Fitting an antibody to a charged loop among helices

How can an antibody grip a loop crowded with charges while also covering the oily side chains beside it? Charged groups give up water reluctantly and need well-placed partners, whereas nonpolar surfaces need a close fit. This site, on the co-chaperone DjlA N-terminal domain-containing protein from Urechidicola croceus, poses both problems. All structures here are computed, and every verdict on binding comes from a prediction of the interface, with nothing measured.

Target sequence: MLNTLTLDINFYQALGSLYYAIASCDSKVRKEEYNQLKKIIAQNWLQIDTDKDTENYSAFIIEHTFSLLNNSKENADTCFNDFLIFKQKNPDLFTTEVNQIIWKTSNEIAMSIAGKNKSELILLTKLKLSLI

Starting antibody Fv: VH: QVQLQQSDAELVKPGASVKISCKASGYTFPDPVMHWAKQKPEQGLEWIGYIDINDGETKYNEKFKGKATLTADKSSSTAYMQLNSLTSEDSAVYFCKRRGTPHWGQGTTLTVSS VL: DIQMTQSPASLSVSVGETVTITCRASENVKIYLAWYQQKQGKSPQLLVYATQYLADGVPSRFSGSGSGTQYSLKINSLQSEDFGSYYCQHSYKAPWTFGGGTRLEIK

Predicted structure:
């Protein structure tokens, strides 16, 4: 369980962009697939915030950003690059522990999308290299 | 979907105690913190406190210390609220709400008859 | 404790109108301000979290804004399903507190 990790809204928005890029790289995300993605995001990110006195917005912000991008049919490659730019500008936020959660969540999202694996594999490979 | 199922409505006499339950179903609790709130008829909401279902840590609104006791059973993913020394002022609907989710229990109506 | 002062306490309006509900915190609650809708006999339903973000499935006619100690919920082109009670709530630190509520009724 992660302790004392302080992450801001921009970090969770960048994660929303990343997960949208992976989920939508070949096709629009259907409502049932989105509901499954919400479960994956919650399972991986709700446990990171240990300040019990405040609300835990991690899942809300990731999901909201994902939904906005999906509704506007944003380009997946652009959203992936937006995440990479954010990571480049904010290297201190991407600790080993954070990167492991990002990688695990990204793979779970890729596995939940039926029928289109080639583009997702390319993005996952690019992501893995960036998290080294 | 995560569902929060609360125990049935209670009708009790002044001076008694009651224990209200809130059980999560659907999937494993990712955030273990459960909040409780009180709503009297035609009135607003009051926050009572929270409990971490995994380690039993609690925090109370000072107004409810001595009135409410929060406990949990980790193995059943159930949170409990005991209300003691009931008076008509305790007649209300009581809600549980899971941290990090939009989900609230359906509410448990407590009526303390005089 | 942080006090939440919500106004107005009630509104009587017609379908199609635009309404604004305000909430003032006794101290800075940063982004940790939510808005809930509550129908008679039902649990609260989240509309807005983190001041300005719509919960999943909430229509775009709802919007939240504010910072520091002043927050607003705006409903454009009110629909018949929007009548009910509205509450602001901060979650910046325990105890979490609610505004006194706003009852929105059909004129």
């Amino acid at each position: 369980m992660l302790n004392t990790l302080t992450l801001d809204i921009n970090f969770y928005q960048a994660l929303g962009s990343l997960y949208y890029a992976i989920a939508s790289c070949d096709s629009k995300v259907r409502k049932e697939e989105y509901n499954q993605l919400k479960k994956i995001i919650a399972q991986n990110w709700l446990q990171i915030d240990t300040d019990k006195d405040t609300e835990n917005y991690s899942a809300f912000i990731i999901e909201h950003t994902f939904s906005l991008l999906n509704n506007s049919k944003e380009n997946a490659d652009t959203c992936f690059n937006d995440f990479l730019i954010f990571k480049q500008k904010n290297p201190d936020l991407f600790t080993t522990e954070v990167n492991q959660i990002i990688w695990k969540t990204s793979n779970e999202i890729a596995m939940s999308i039926a029928g289109k694996n080639k583009s997702e594999l390319i993005l996952l490979t690019k992501l893995k290299l960036s998290l080294i | 979907q995560v569902q929060l199922q609360q125990s049935d409505a209670e009708l009790v006499k002044p001076g008694a105690s009651v224990k209200i339950s809130c059980k999560a179903s659907g999937y494993t609790f990712p955030d273990p913190v459960m909040h409780w709130a009180k709503q009297k008829p035609e009135q607003g909401l009051e926050w009572i406190g929270y409990i971490d279902i995994n380690d039993g840590e609690t925090k109370y609104n000072e107004k409810f210390k001595g009135k409410a006791t929060l406990t949990a059973d980790k193995s059943s993913s159930t949170a409990y609220m005991q209300l003691n020394s009931l008076t008509s002022e305790d007649s209300a609907v009581y809600f549980c709400k899971r941290r990090g989710t939009p989900h609230w229990g359906q509410g448990t109506t407590l009526t303390v008859s005089s | 404790d942080i006090q939440m002062t919500q106004s107005p306490a009630s509104l009587s309006v017609s379908v199609g109108e635009t309404v604004t509900i305000t909430c003032r915190a006794s101290e800075n609650v940063k982004i940790y301000l939510a808005w809930y809708q509550q129908k008679q006999g039902k649990s609260p339903q989240l509309l807005v979290y983190a001041t300005q973000y719509l919960a999943d499935g909430v229509p775009s006619r709802f919007s939240g804004s504010g910072s520091g100690t002043q927050y607003s919920l705006k409903i454009n082109s009110l629909q018949s399903e929007d009548f009910g009670s509205y509450y602001c709530q901060h979650s910046y630190k325990a105890p979490w507190t609610f505004g006194g509520g706003t009852r929105l009724e059909i004129k």

Residues are numbered sequentially along each chain. The target's loop carries Asp49, Lys52, Asp53 and Glu55, and its helices present Ile9, Leu46, Tyr57 and Phe60. Each design is made from, and compared with, the best design so far, initially the starting antibody.

What happens with heavy-chain Y27N, Y50E and R99Y plus light-chain L54S? Predicted binding is far weaker, and no reliable bound arrangement emerges. In the starting antibody, heavy-chain Arg99 hydrogen-bonds to the target's loop backbone, and heavy-chain Tyr50 to target Asp53. Tyrosine cannot reproduce arginine's array of donors, and glutamate may repel Asp53, though these explanations are inferences.

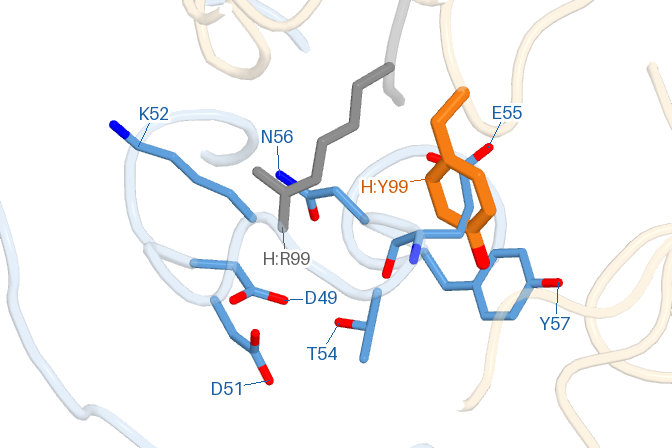
Heavy-chain R99Y laid onto the earlier pose near target Asp49, Asp51 and Thr54, with the old side chain gray, the new one orange and target residues blue. The close-ups each come from a single predicted structure, whose polar contacts are dashed; the text goes by what most predictions agree on, which may be fewer bonds.

How do heavy-chain Y50F, R99Q and P102F fare with light-chain Y53N? The design is predicted to bind more weakly. Heavy-chain Gln99 keeps the backbone bond to target Thr54 but loses those to Asp49 and Asp51, and heavy-chain Phe50 has no hydroxyl for target Asp53. Light-chain Asn53 trades target His64 for Ile9. Heavy-chain Phe102 adds contact with target Tyr57, apparently too little to compensate.

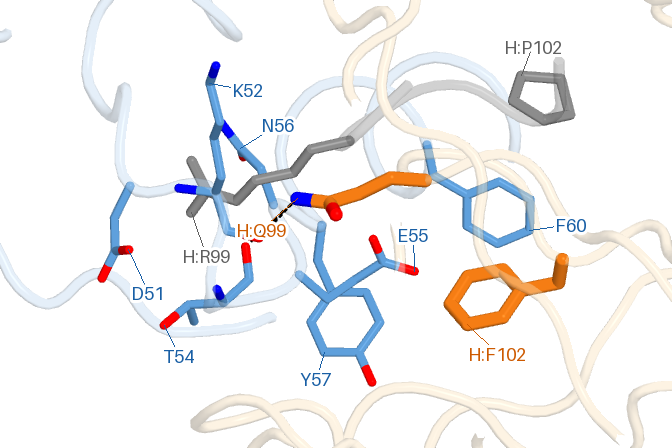
Heavy-chain R99Q and P102F with target Asp51, Thr54, Tyr57 and Phe60.

What about heavy-chain Y27L and K59R with light-chain I31T? The combination is predicted to be neutral. Heavy-chain Arg59 preserves the salt bridge to target Asp53, as expected when one positive side chain replaces another. Light-chain Thr31 only grazes target Ile9 and leaves Tyr57, while light-chain Tyr53 gains contact with target Ile61. The starting antibody is retained.

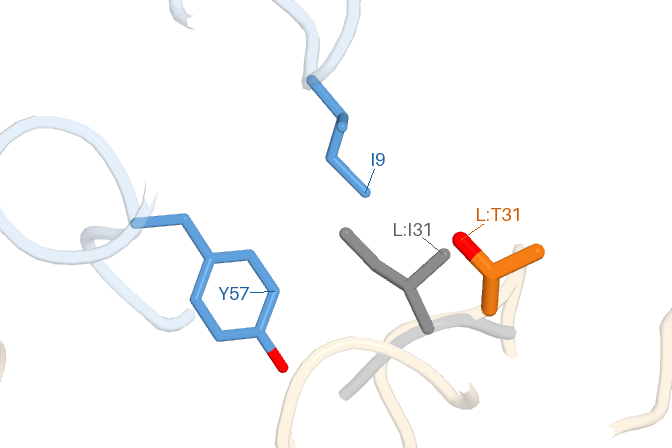
Light-chain I31T beside target Ile9 and Tyr57.

What follows from heavy-chain R99Q and P102R with light-chain S91L and K93R? The calculation strongly disfavors them and finds no convincing complex. Besides removing heavy-chain Arg99, they put a charge where heavy-chain Pro102 meets the ring of target Phe60. They also enlarge light-chain Ser91, which lies close enough to target Glu55 for their backbones to bond. Any of these could contribute.

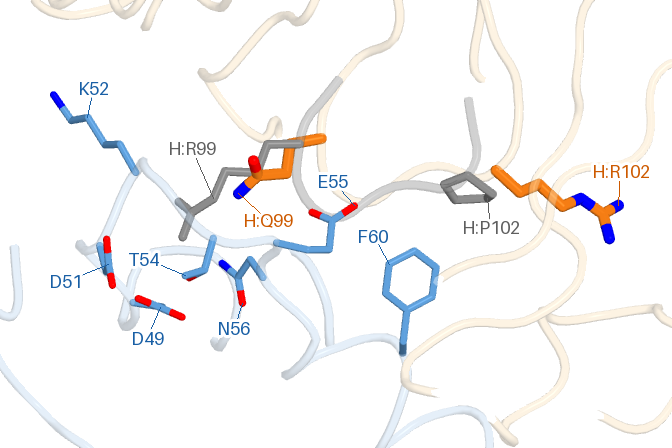
Heavy-chain R99Q and P102R laid onto the earlier pose, with target Asp49, Asp51, Thr54 and Phe60.

How does the site respond to heavy-chain P30Y and G100Y with light-chain A50W and S91Y? Predicted binding is much weaker, with no dependable placement of the antibody. All four mutations replace compact residues with large rings. Heavy-chain Gly100 and light-chain Ser91 originally bond through their backbones to target Glu55, and light-chain Ala50 does so to target Tyr57. Such close approaches probably leave little room.

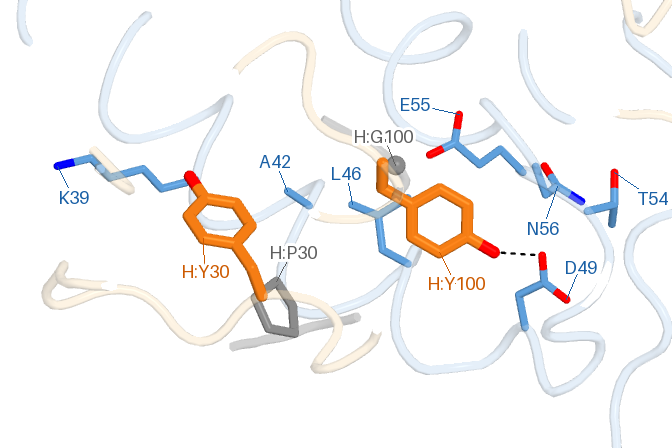
Heavy-chain G100Y and P30Y near target Ala42, Leu46, Glu55 and Asn56.

What is the effect of heavy-chain P30L and Y50M with light-chain Y32F? Predicted binding is about the same, so they are not carried forward. Light-chain Phe32 keeps target Thr54 and Tyr57 and adds Thr6, Leu7 and Glu55. Heavy-chain Leu30 loses target Leu46, and heavy-chain Met50 stays against target Lys52 without bonding to Asp53. Gains and losses may cancel, and that hydrogen bond seems dispensable here.

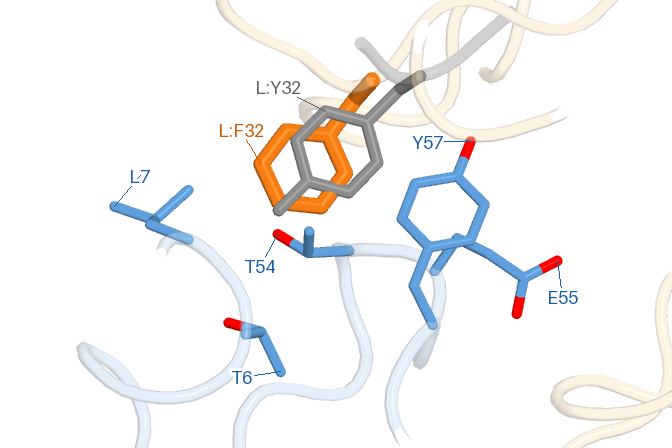
Light-chain Y32F among target Thr6, Leu7, Thr54, Glu55 and Tyr57.

And heavy-chain E57Q with light-chain A50V and S91Y? This set is predicted to be deleterious. Heavy-chain Gln57 offers target Lys52 a hydrogen bond in place of a salt bridge. Light-chain Val50 and Tyr91 touch more of the target, but their backbone bonds to its Tyr57 and Glu55, respectively, disappear. The added bulk may hold the backbones apart.

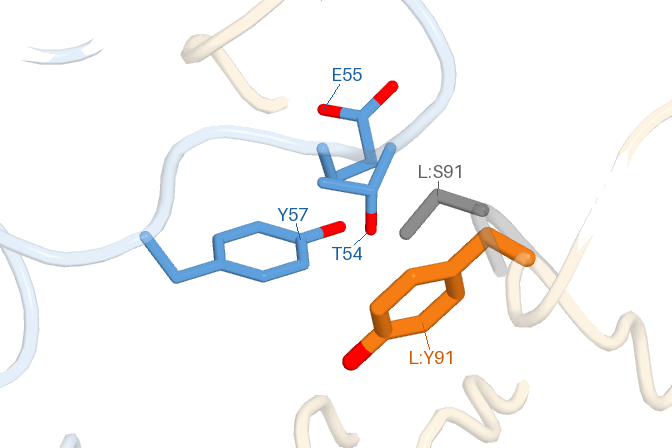
Light-chain S91Y with target Thr54, Glu55 and Tyr57.

What do heavy-chain Y27H, F29L and G100A do? The antibody is predicted to bind more tightly, and it becomes the best design so far. Heavy-chain Ala100 keeps the backbone bond to target Glu55 and now touches Leu46, plausibly a small nonpolar gain without crowding. Heavy-chain Pro30 also reaches target Ala42, although heavy-chain Arg99 loses its bond to target Asp49. Heavy-chain His27 and Leu29 make no lasting target contact but could shape their loop, so alanine cannot take sole credit.

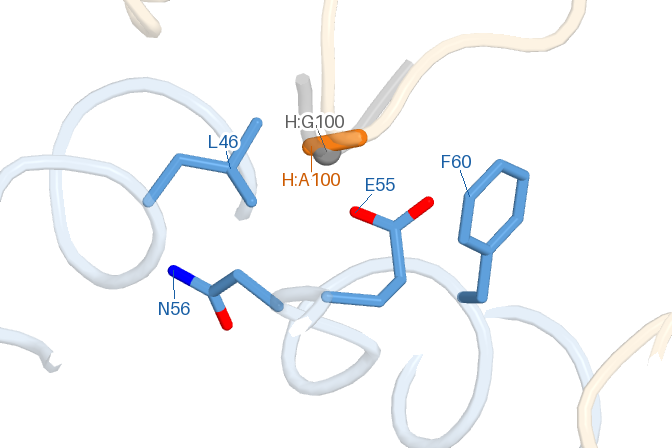
Heavy-chain G100A near target Leu46, Glu55, Asn56 and Phe60.

What comes of heavy-chain N54E, E57S and A100G with light-chain I31Y? The calculation disfavors this design. Restoring heavy-chain Gly100 removes its contact with target Leu46, and heavy-chain Ser57 gives up the salt bridge to target Lys52 for a hydrogen bond. Light-chain Tyr31 extends to target Asp8, while heavy-chain Glu54 finds no steady partner. Either loss could explain the result.

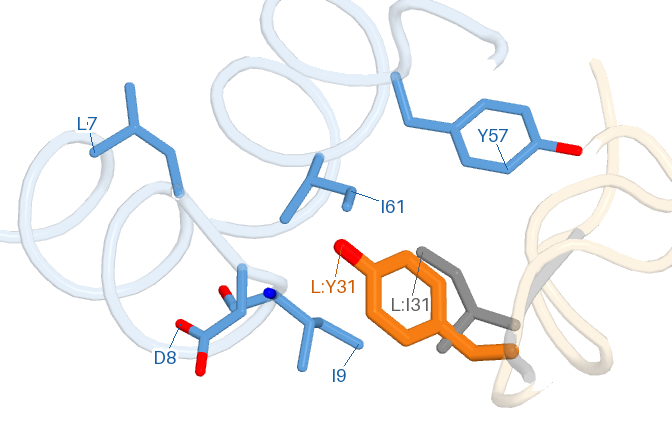
Light-chain I31Y beside target Asp8, Ile9 and Tyr57.

How does heavy-chain A100L combine with light-chain Y32I and A50G? Predicted binding is weaker. Heavy-chain Leu100 keeps its backbone bond and spreads over target Leu46, Glu55 and Asn56, but heavy-chain Arg99 loses its bond to target Thr54 and heavy-chain Pro102 leaves target Phe60. Light-chain Ile32 no longer covers target Thr54 and Glu55, and light-chain Gly50 only brushes target Tyr57. Extra contact in one place seems not to repay a looser fit nearby.

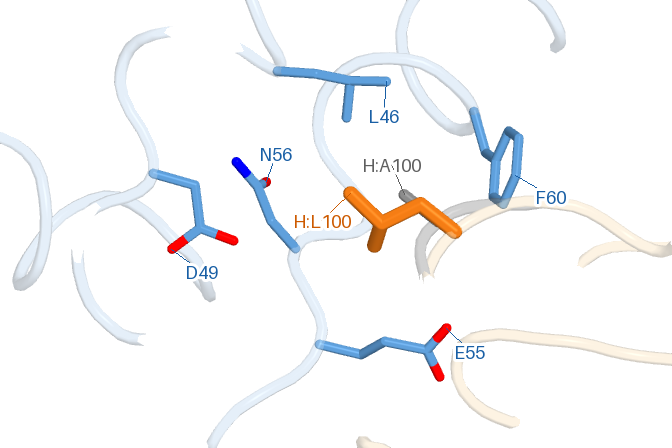
Heavy-chain A100L with target Leu46, Glu55, Asn56 and Phe60.

What if heavy-chain V33K and R99E accompany light-chain Y49F? The design is predicted to bind more weakly. Heavy-chain Lys33 trades contact with target Lys52 for a salt bridge to Asp49. Heavy-chain Glu99, lacking arginine's backbone bonds, sits near the like charges of target Asp49 and Glu55, a likely source of repulsion. The bridge from heavy-chain Lys97 to target Glu55 also disappears, and light-chain Phe49 cannot bond to the backbone of target Phe60.

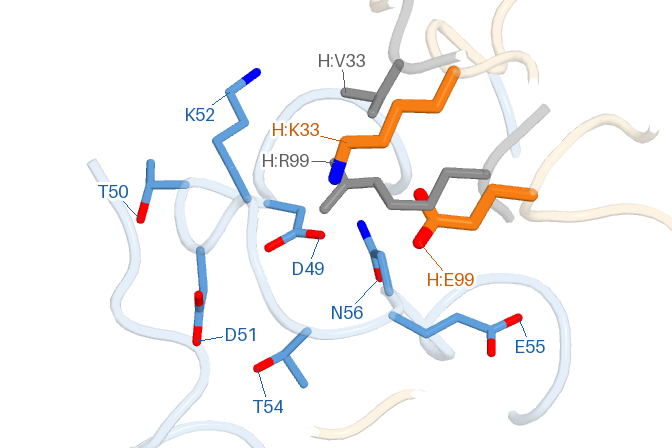
Heavy-chain R99E and V33K near target Asp49, Lys52 and Glu55.

Where do heavy-chain Y50Q and light-chain Y92F and W96L lead? They are predicted to be strongly deleterious. Light-chain Trp96 bonds to the backbone of target Asp53 and covers the loop through Glu55, whereas leucine, smaller and without a side-chain donor, scarcely reaches Asp53. Light-chain Phe92 and Ala94 lose their backbone bonds to the loop, and heavy-chain Gln50 bonds to the backbone of target Lys52 instead of to Asp53. The hold on this stretch appears to loosen as a whole.

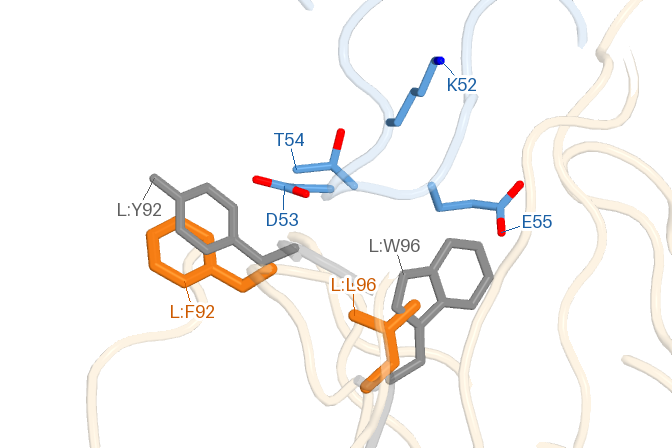
Light-chain W96L and Y92F along target Lys52, Asp53, Thr54 and Glu55.

What results from heavy-chain V33K with light-chain Y49P and Y53H? Predicted binding is far weaker, and the complex is too uncertain for new contacts to be read. Light-chain Tyr49 normally lies against target Tyr57 and Phe60. Proline removes that ring and its hydroxyl and may distort the framework, but the other mutations could share the blame.

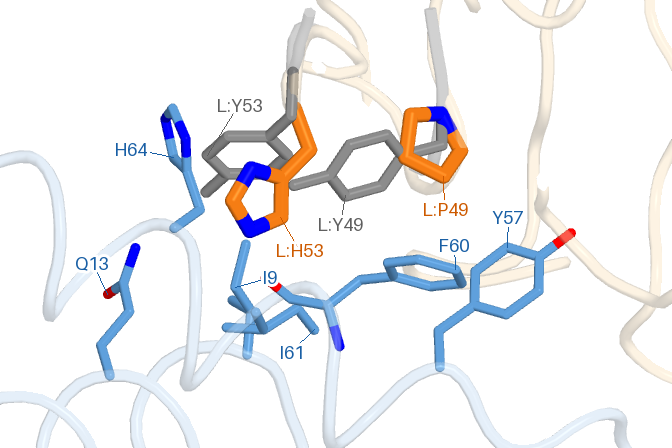
Light-chain Y53H and Y49P near target Gln13, Tyr57, Phe60 and His64.

How do heavy-chain P30T and Y50H perform with light-chain Y49D and W96N? The calculation heavily disfavors the design and settles on no trustworthy arrangement. Heavy-chain Pro30 had rested along the target helix from Ala42 to Gln47. Small polar residues also replace the light-chain rings covering target Phe60 and the loop, probably stripping support from both regions.

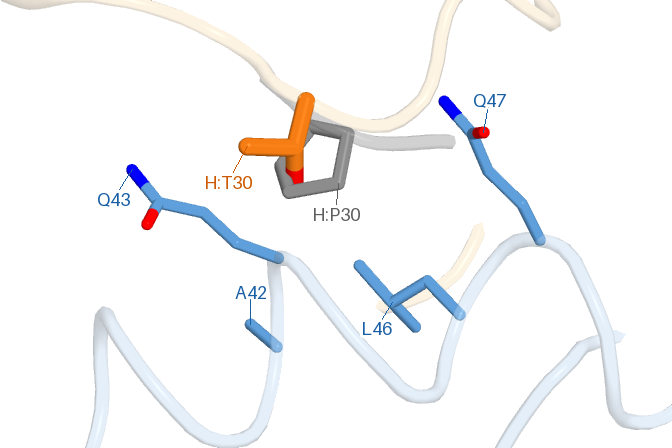
Heavy-chain P30T beside target Ala42, Gln43, Leu46 and Gln47.

What about heavy-chain H27Y and P32Q with light-chain K30D and Y53F? Predicted binding is stronger, and these mutations are kept. The restored heavy-chain Tyr27 lies against target Lys39, while heavy-chain Thr28 gains a backbone bond to target Gln43 and heavy-chain Asp31 meets target Leu46. Light-chain Phe53 gives up the hydrogen bond to target Gln13, keeps His64 and adds Ile9, a suitable neighbor for a nonpolar ring. Heavy-chain Gln32 and light-chain Asp30 make no steady target contact, so the contacts leave their roles unexplained.

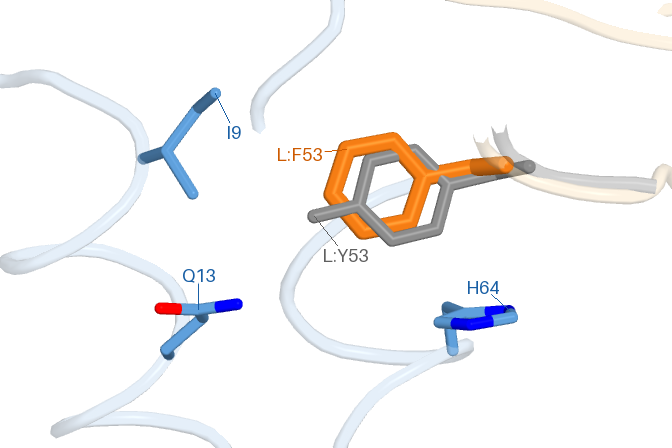
Light-chain Y53F with target Ile9, Gln13 and His64.

Which design is best overall? This last one, which differs from the start by heavy-chain F29L, P32Q and G100A and light-chain K30D and Y53F. It is predicted to bind far more tightly than the starting antibody, with moderate confidence in the modelled interface.

Its sequence: VH: QVQLQQSDAELVKPGASVKISCKASGYTLPDQVMHWAKQKPEQGLEWIGYIDINDGETKYNEKFKGKATLTADKSSSTAYMQLNSLTSEDSAVYFCKRRATPHWGQGTTLTVSS VL: DIQMTQSPASLSVSVGETVTITCRASENVDIYLAWYQQKQGKSPQLLVYATQFLADGVPSRFSGSGSGTQYSLKINSLQSEDFGSYYCQHSYKAPWTFGGGTRLEIK

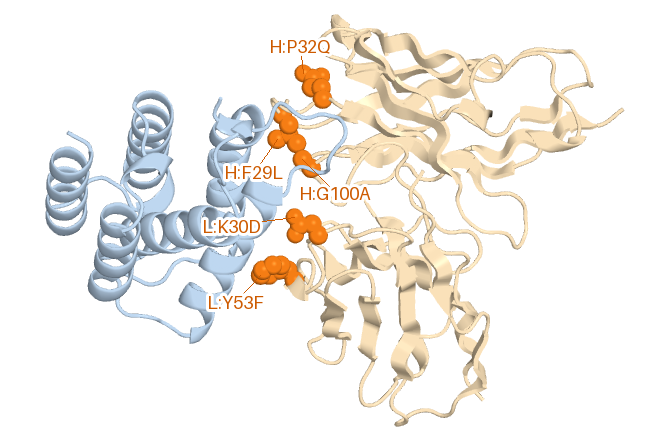
The whole final complex, with the target pale blue, the antibody pale orange and side chains that differ from the start as orange spheres.

What does this target want from a binder? The predictions favor matching the loop's charges: heavy-chain Asp52, Asp55 and Glu57 around target Lys52, heavy-chain lysine or arginine at 59 for target Asp53, and heavy-chain Lys97 for target Glu55. Heavy-chain Arg99 and light-chain Trp96 hold the loop's backbone, and every design replacing either is disfavored.

Close approaches appear to suit small residues, namely heavy-chain Ala100 and light-chain Ala50 and Ser91. Rings suit the flatter surfaces, with light-chain Tyr49 on target Tyr57 and Phe60, light-chain tyrosine or phenylalanine at 32 beside target Tyr57, and light-chain Phe53 by target Ile9 and His64. Since mutations come in groups, these preferences remain inferences. The predictions argue against bulk where backbones meet, negative charge near target Asp49 and Glu55, and shrinking the rings at light-chain positions 49 and 96.